# A helical minibinder against a phosphate-binding protein

The starting design is an 80-residue minibinder that lays its first and third helices against the phosphate ABC transporter substrate-binding protein of Sterolibacterium sp.

Target: MNNHHMKHFRARLALLALLGGLGLSGQVQAEEPIVLVATSRNVPLAQLTARQVADLFLGQSLGELKLRPIDSSDETLRERFYQRVAGLSANRARAVWARLVFATRQMPPLEMSPEEAAQQLLTTGDAITYLYRDRLPKGTKVLLVLP

Starting design: MIKILLDTLIKADDVVYNAKFKGESGKEMDKKLAKAKKALQAIMKIAKDALENLKLSKGDKDALKFLYDLAKSTKKQIKN

Backbone model:
Amino acid sequence: MNNHHMKHFRARLALLALLGGLGLSGQVQAEEPIVLVATSRNVPLAQLTARQVADLFLGQSLGELKLRPIDSSDETLRERFYQRVAGLSANRARAVWARLVFATRQMPPLEMSPEEAAQQLLTTGDAITYLYRDRLPKGTKVLLVLP
Amino acid sequence: MIKILLDTLIKADDVVYNAKFKGESGKEMDKKLAKAKKALQAIMKIAKDALENLKLSKGDKDALKFLYDLAKSTKKQIKN
């Protein structure tokens, strides 16, 4: 019935924290981590545009780039990647693949953990994936920075 | 059969995307989402039944599993 006392309890706790000298502004969320699009060191490319990366990961490349895209099983990373390169949710990116899967049985990029995807960059010579900056292994090549 | 499932899934995906990412709302959108949810559930059932009961090539198995997984993830975006 009347839950205003319960709803205001949290507001009163915040006020007491302020009066106790605690900084409420100290809870401002930190800047979002940077995502890097990377490939194996031996790939003869210096960089790609967001559109080129999007085309590759959405099956819209005509095969001019012989790179094997790898999706991330980290949902937050995957959502951020597709939003930044294509303006799509990760689910809509899979929906883009639906016609291609129907017509040719070509499958979308395999999903791997960030750790497994990083290992593919080191071991296969033809992989392209996206990782947070602090997870990118040495001996790889950055093709695009996504803020 | 697979073409019909694909077309149905694409229409359902459009409804869900418009609601979730383009901010469409209201009674008509609620009706469209309810229809989309039922369609996505039907796609999942049909694909699962085919995977369990039919002899399928590897390509057809992969395509049906893709449709099942996409329908499931699309349905998950609809508010309960």

Binder helix 1 runs from the target's F102, touched by I2, K3 and L6, to its R92, which forms salt bridges with D13 and D14. Helix 3 spans the target's R105 and N91, with F66 resting between them. Below, contact residues numbered up to 77 are the binder's, and those from 79 upward are the target's. All structures and changes in binding come from computational prediction, and none was measured experimentally.

## The ends of helix 1 and the center of helix 3

The first variant, K3L+F21M, replaces residues that rest on the target's F102 and S89, respectively. It is inferior to the starting design by the score. Neither new side chain keeps a steady contact, which suggests that hydrophobicity alone is not enough at these edges.

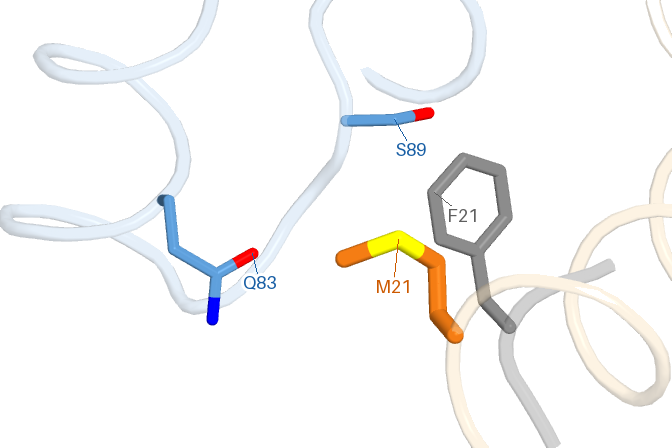
F21M near the target's Q83 and S89, with the old side chain gray, the new one orange and target residues blue. Dashes in these pictures mark polar contacts in a single prediction; the text goes by what most predictions agree on, which may be fewer bonds.

In L6A+D13Q+D62G+F66I, the original L6 touches A98, R99 and F102, D13 pairs with R92, and D62 meets M107. F66 fills a pocket lined by R94, W97, A98, V101, M107 and P108. The combination is computed to be strongly unfavorable, with no reliable placement of the binder. Losing nonpolar bulk and a salt bridge together probably removes too much support.

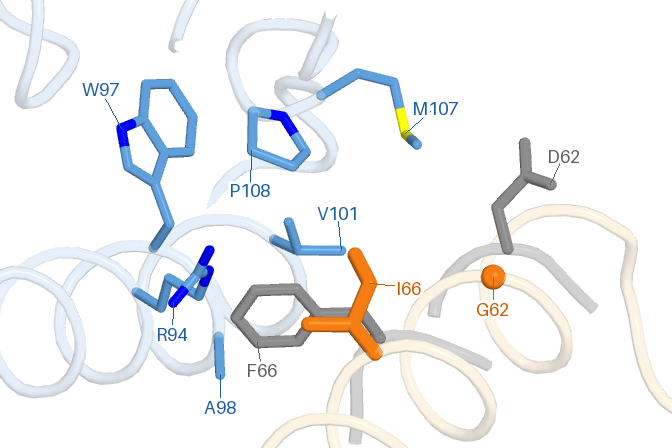
F66I and D62G beside the target's W97, V101 and M107.

D13N+S73K changes that same partner of R92 and a serine hydrogen-bonded to N91. It is predicted to destabilize the complex greatly. The binder docks differently, with N13 against M107 and K73 lacking a steady partner, so the original polar contacts may help fix its orientation.

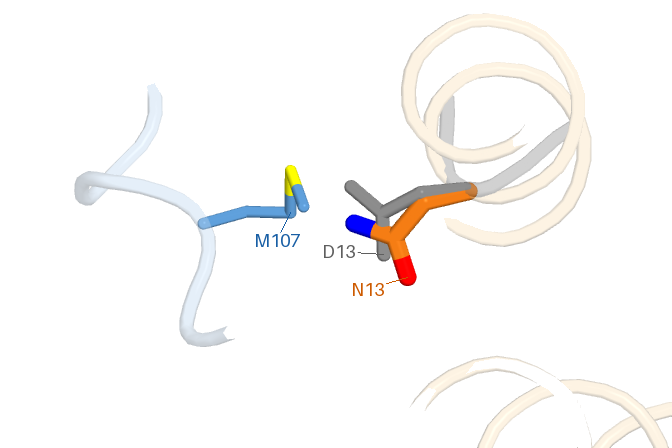
D13N and the target's M107, with the earlier binder overlaid on the variant.

I2V+D14E+F21H+F66L alters contacts with F102, R92, S89 and the pocket, in that order. This variant is far inferior by the score and has no convincing docked arrangement. Leucine may fill the pocket less well than a flat ring, though the other mutations could share responsibility.

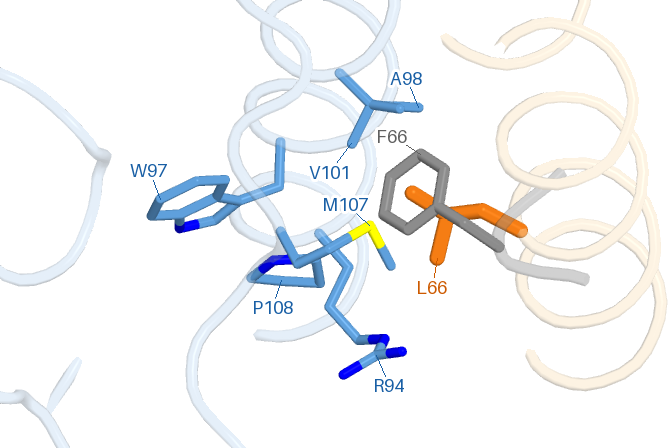
F66L among the target's R94, W97, A98 and V101.

I10L+A63V+F66Y+T74V involves the pocket again, along with I10 against R99, A63 against R105, and T74, hydrogen-bonded to N91. The set is computed to be favorable and becomes the working design. Y66 keeps a ring in the pocket and adds a hydrogen bond to the R94 backbone. V63 reaches V101 and F102, and L10 adds A95. V74 leans on N91, which now hydrogen-bonds with Q77. Fuller packing and an anchored hydroxyl plausibly help, but no single mutation can be credited.

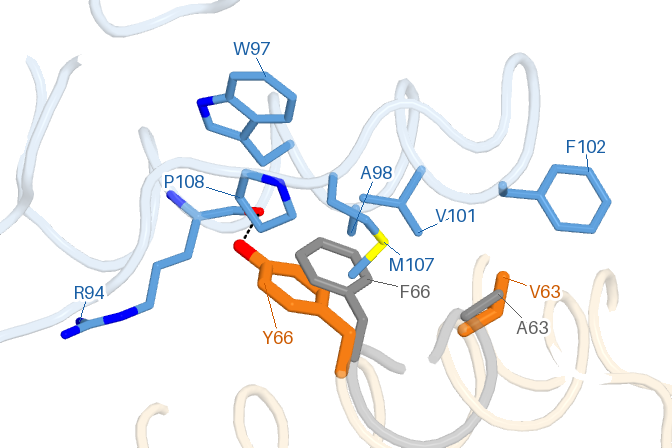
F66Y and A63V with the target's R94, W97, V101 and F102.

Y17Q+G59E+V63Y+Y66M replaces Y66 and V63, together with Y17, which lies on S89 and R92, and G59, which grazes R105. By the score it is far inferior to the working design. New polar contacts do form: Q17 with S89, E59 with R105, and Y63 with the A98 backbone. However, M66 touches only A98 and V101, while L10 leaves R99 and D62 leaves M107. The added bonds apparently cannot repay the lost packing.

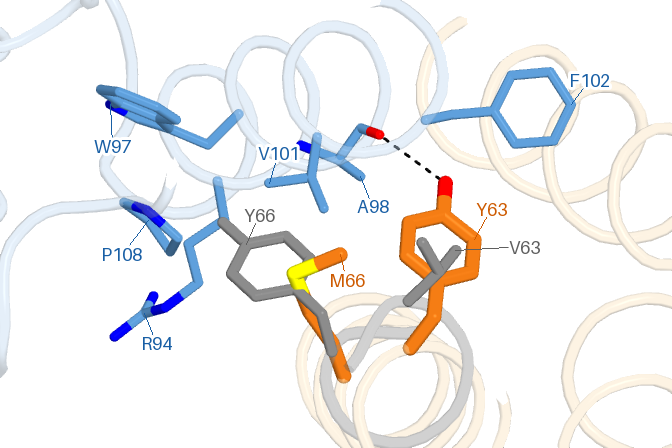
Y66M and V63Y near the target's W97, A98, V101 and F102.

## The surface around the target's N91 and R92

In the working design, F21 touches E79 and S89, and L70 covers N91, R94 and A95. F21Y+L70F is predicted to stabilize the complex, and both mutations are carried forward. The Y21 hydroxyl can donate the hydrogen bond to E79 that phenylalanine could not. F70 extends onto A98, whose small side chain likely leaves room for a ring. Either change, or both, may explain the gain.

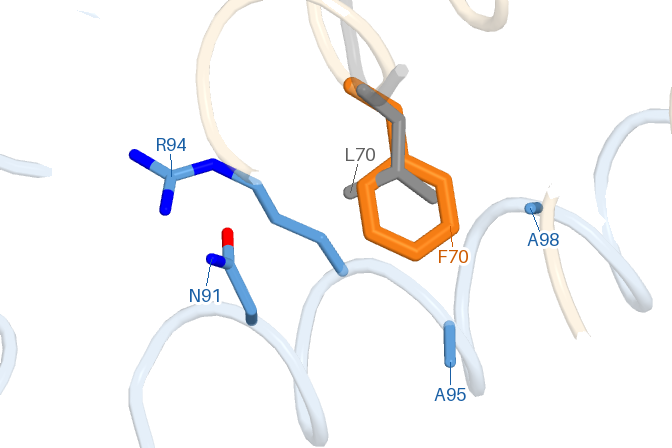
L70F against the target's N91, R94, A95 and A98.

D13E+D14S changes both aspartates paired with R92. The score is essentially unchanged, and the working design stays. E13 keeps its salt bridge and lies along the arginine, while S14 only brushes it. One well-placed carboxylate appears sufficient here.

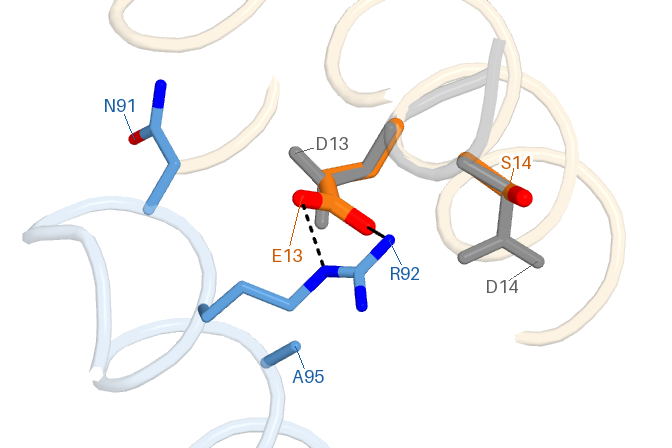
D13E and D14S beside the target's R92.

L10M+D13H+Y17V+F70Y acts where L10 meets A95 and R99, D13 and Y17 engage R92, and F70 covers the stretch from N91 to A98. The result is computed to be highly unfavorable, and the binder's position becomes uncertain. Weaker engagement of R92 or a poorly accommodated hydroxyl at position 70 could be responsible.

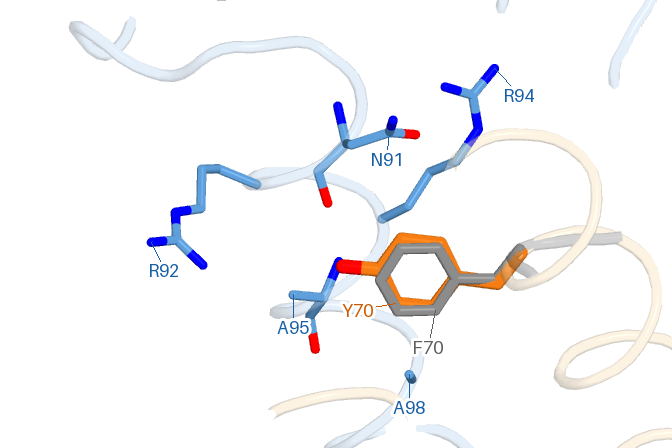
F70Y overlaid on the working design's pose, near the target's N91, R94 and A98.

## The pocket and its flanks

L6G+D62E+Y66L+S73L replaces L6 on A98 and F102, D62 on M107, Y66 in the pocket, and S73 beside N91 and R94. A large destabilization is predicted, without a dependable model of the complex. Glycine removes a packing side chain and tends to weaken helices, while leucine lacks both the ring and hydroxyl of Y66.

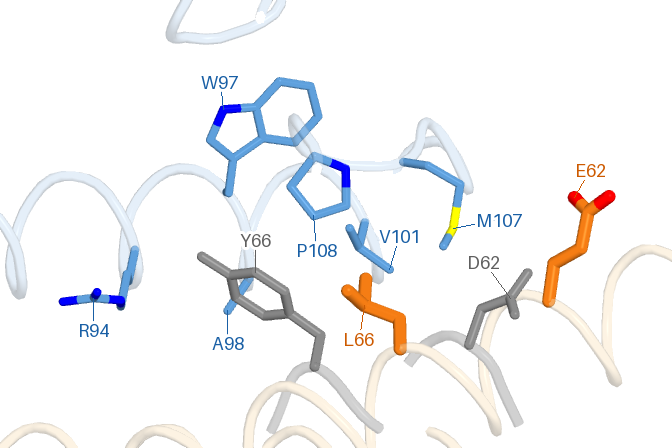
Y66L and D62E near the target's R94, W97 and M107.

L6I+D60V changes that same leucine and the aspartate paired with R105. The variant is inferior by the score. I6 still touches A98 and F102, but V60 finds no lasting partner, and V63 slips off F102 and R105. Although S73 gains hydrogen bonds, the lost salt bridge and looser packing seem to matter more.

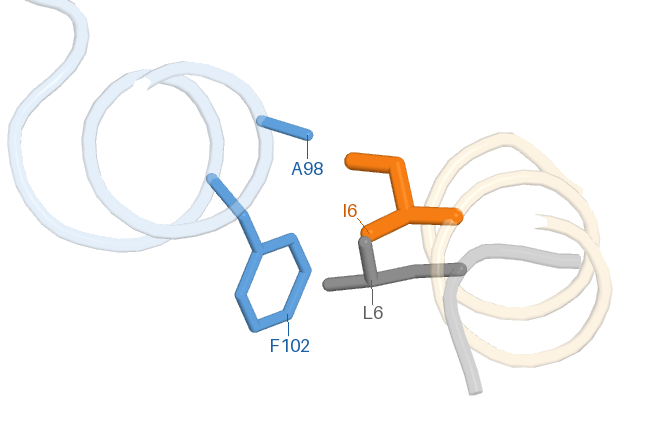
L6I against the target's A98 and F102.

L10I+D13F+D14K+V63T alters both acids at R92, along with L10 on A95 and R99 and V63 on V101, F102 and R105. It is computed to be very unfavorable, and no trustworthy pose emerges. Unlike D13E+D14S, it leaves neither position acidic, and the lysine may repel R92.

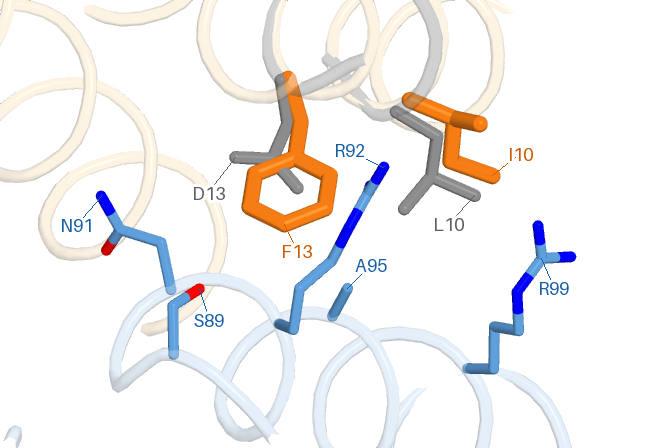
L10I and D13F overlaid on the working design's pose, near the target's R92, A95 and R99.

Y17F+Y66F+F70I+S73Q changes the tyrosines on R92 and in the pocket, plus F70 and S73, both beside N91 and R94. The variant scores as far inferior, with its docking unresolved. The starting design docks with F66, so losing that hydroxyl is unlikely to be the whole explanation.

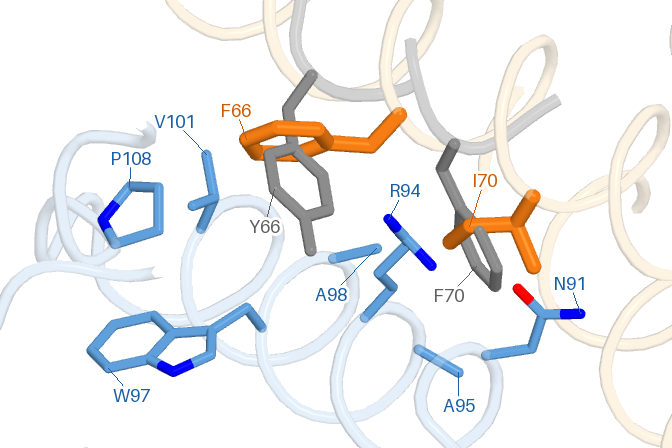
Y66F and F70I with the target's N91, R94, W97 and A98.

Y17N+Y66K replaces just those tyrosines, one lying on R92 and the other bonded to the R94 backbone. The pair is predicted to destabilize the complex severely, leaving no credible placement. Asparagine offers less surface to R92, and lysine would bring positive charge into a largely nonpolar pocket beside an arginine.

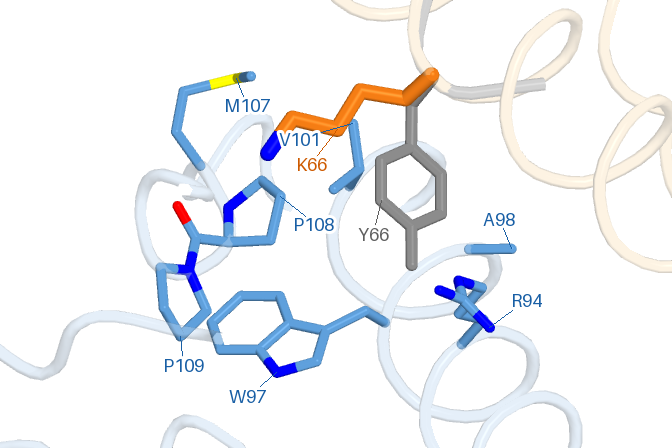
Y66K overlaid on the working design's pose, among the target's R94, W97 and P108.

## Contacts near the target's E79 and A98

Y21R+L67V changes the tyrosine bonded to E79 and a leucine that only skims A98. The computed effect is strongly unfavorable. Arginine could in principle pair with E79, yet neither new residue holds a steady contact. V63 also loses F102, and V74 loses N91. A rigid ring may position a donor better than a flexible chain, though L67V might also disturb the binder's own packing.

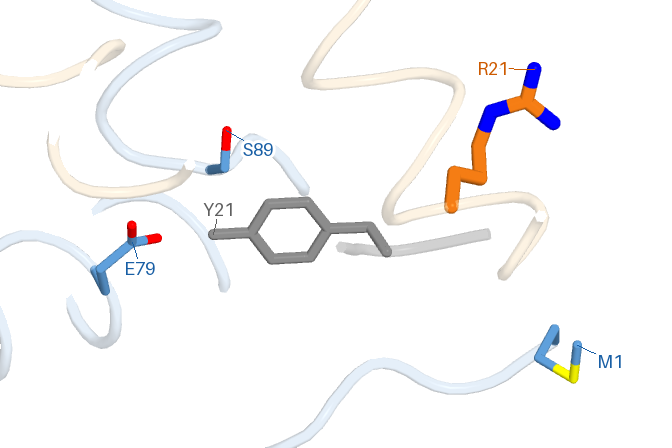
Y21R near the target's E79 and S89.

L6D+Y17L+D62S+V63A replaces L6 and V63, which share F102, as well as Y17 on R92 and D62 on M107. It is far inferior by the score, and the model cannot seat the binder with confidence. Putting a charge on a nonpolar patch while trimming nearby packing is a likely cause.

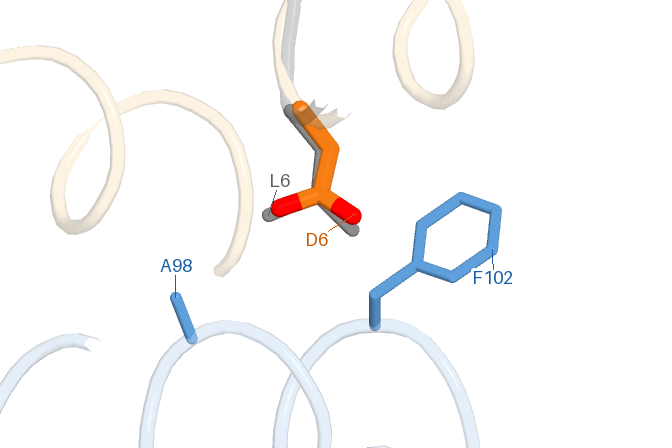
L6D overlaid on the working design's pose, beside the target's A98 and F102.

## What the target asks of a binder

The best design carries I10L+F21Y+A63V+F66Y+L70F+T74V. It is far superior to the start by the score, and its interface is predicted with confidence.

Final design: MIKILLDTLLKADDVVYNAKYKGESGKEMDKKLAKAKKALQAIMKIAKDALENLKLSKGDKDVLKYLYDFAKSVKKQIKN

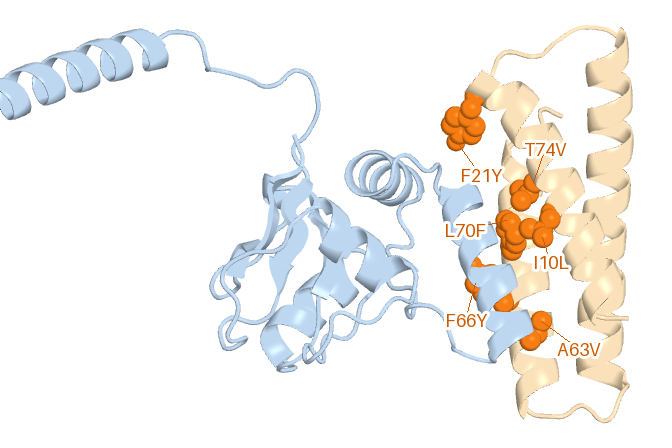
The final complex, with the target pale blue, the binder pale orange and side chains that differ from the start as orange spheres.

The predictions favor aromatic binder residues along the target helix: tyrosine at 66, filling the W97 pocket and bonding to the R94 backbone, and phenylalanine at 70, over A95 and A98. Leucines at 6 and 10 and valine at 63 supply the neighboring nonpolar packing.

At the edges, the predictions favor tyrosine at 21 for the target's E79, tyrosine at 17 and an acid at 13 for R92, and aspartate at 60 for R105. Position 14 can lose its charge, at least alongside E13. S73, V74 and Q77 complete the contact with N91.

The models argue against a nonaromatic residue at 66, a tiny or charged one at 6, a bulky one at 73, and loss of the acid at 13. Because every variant combines mutations, these preferences are inferred from patterns rather than isolated effects.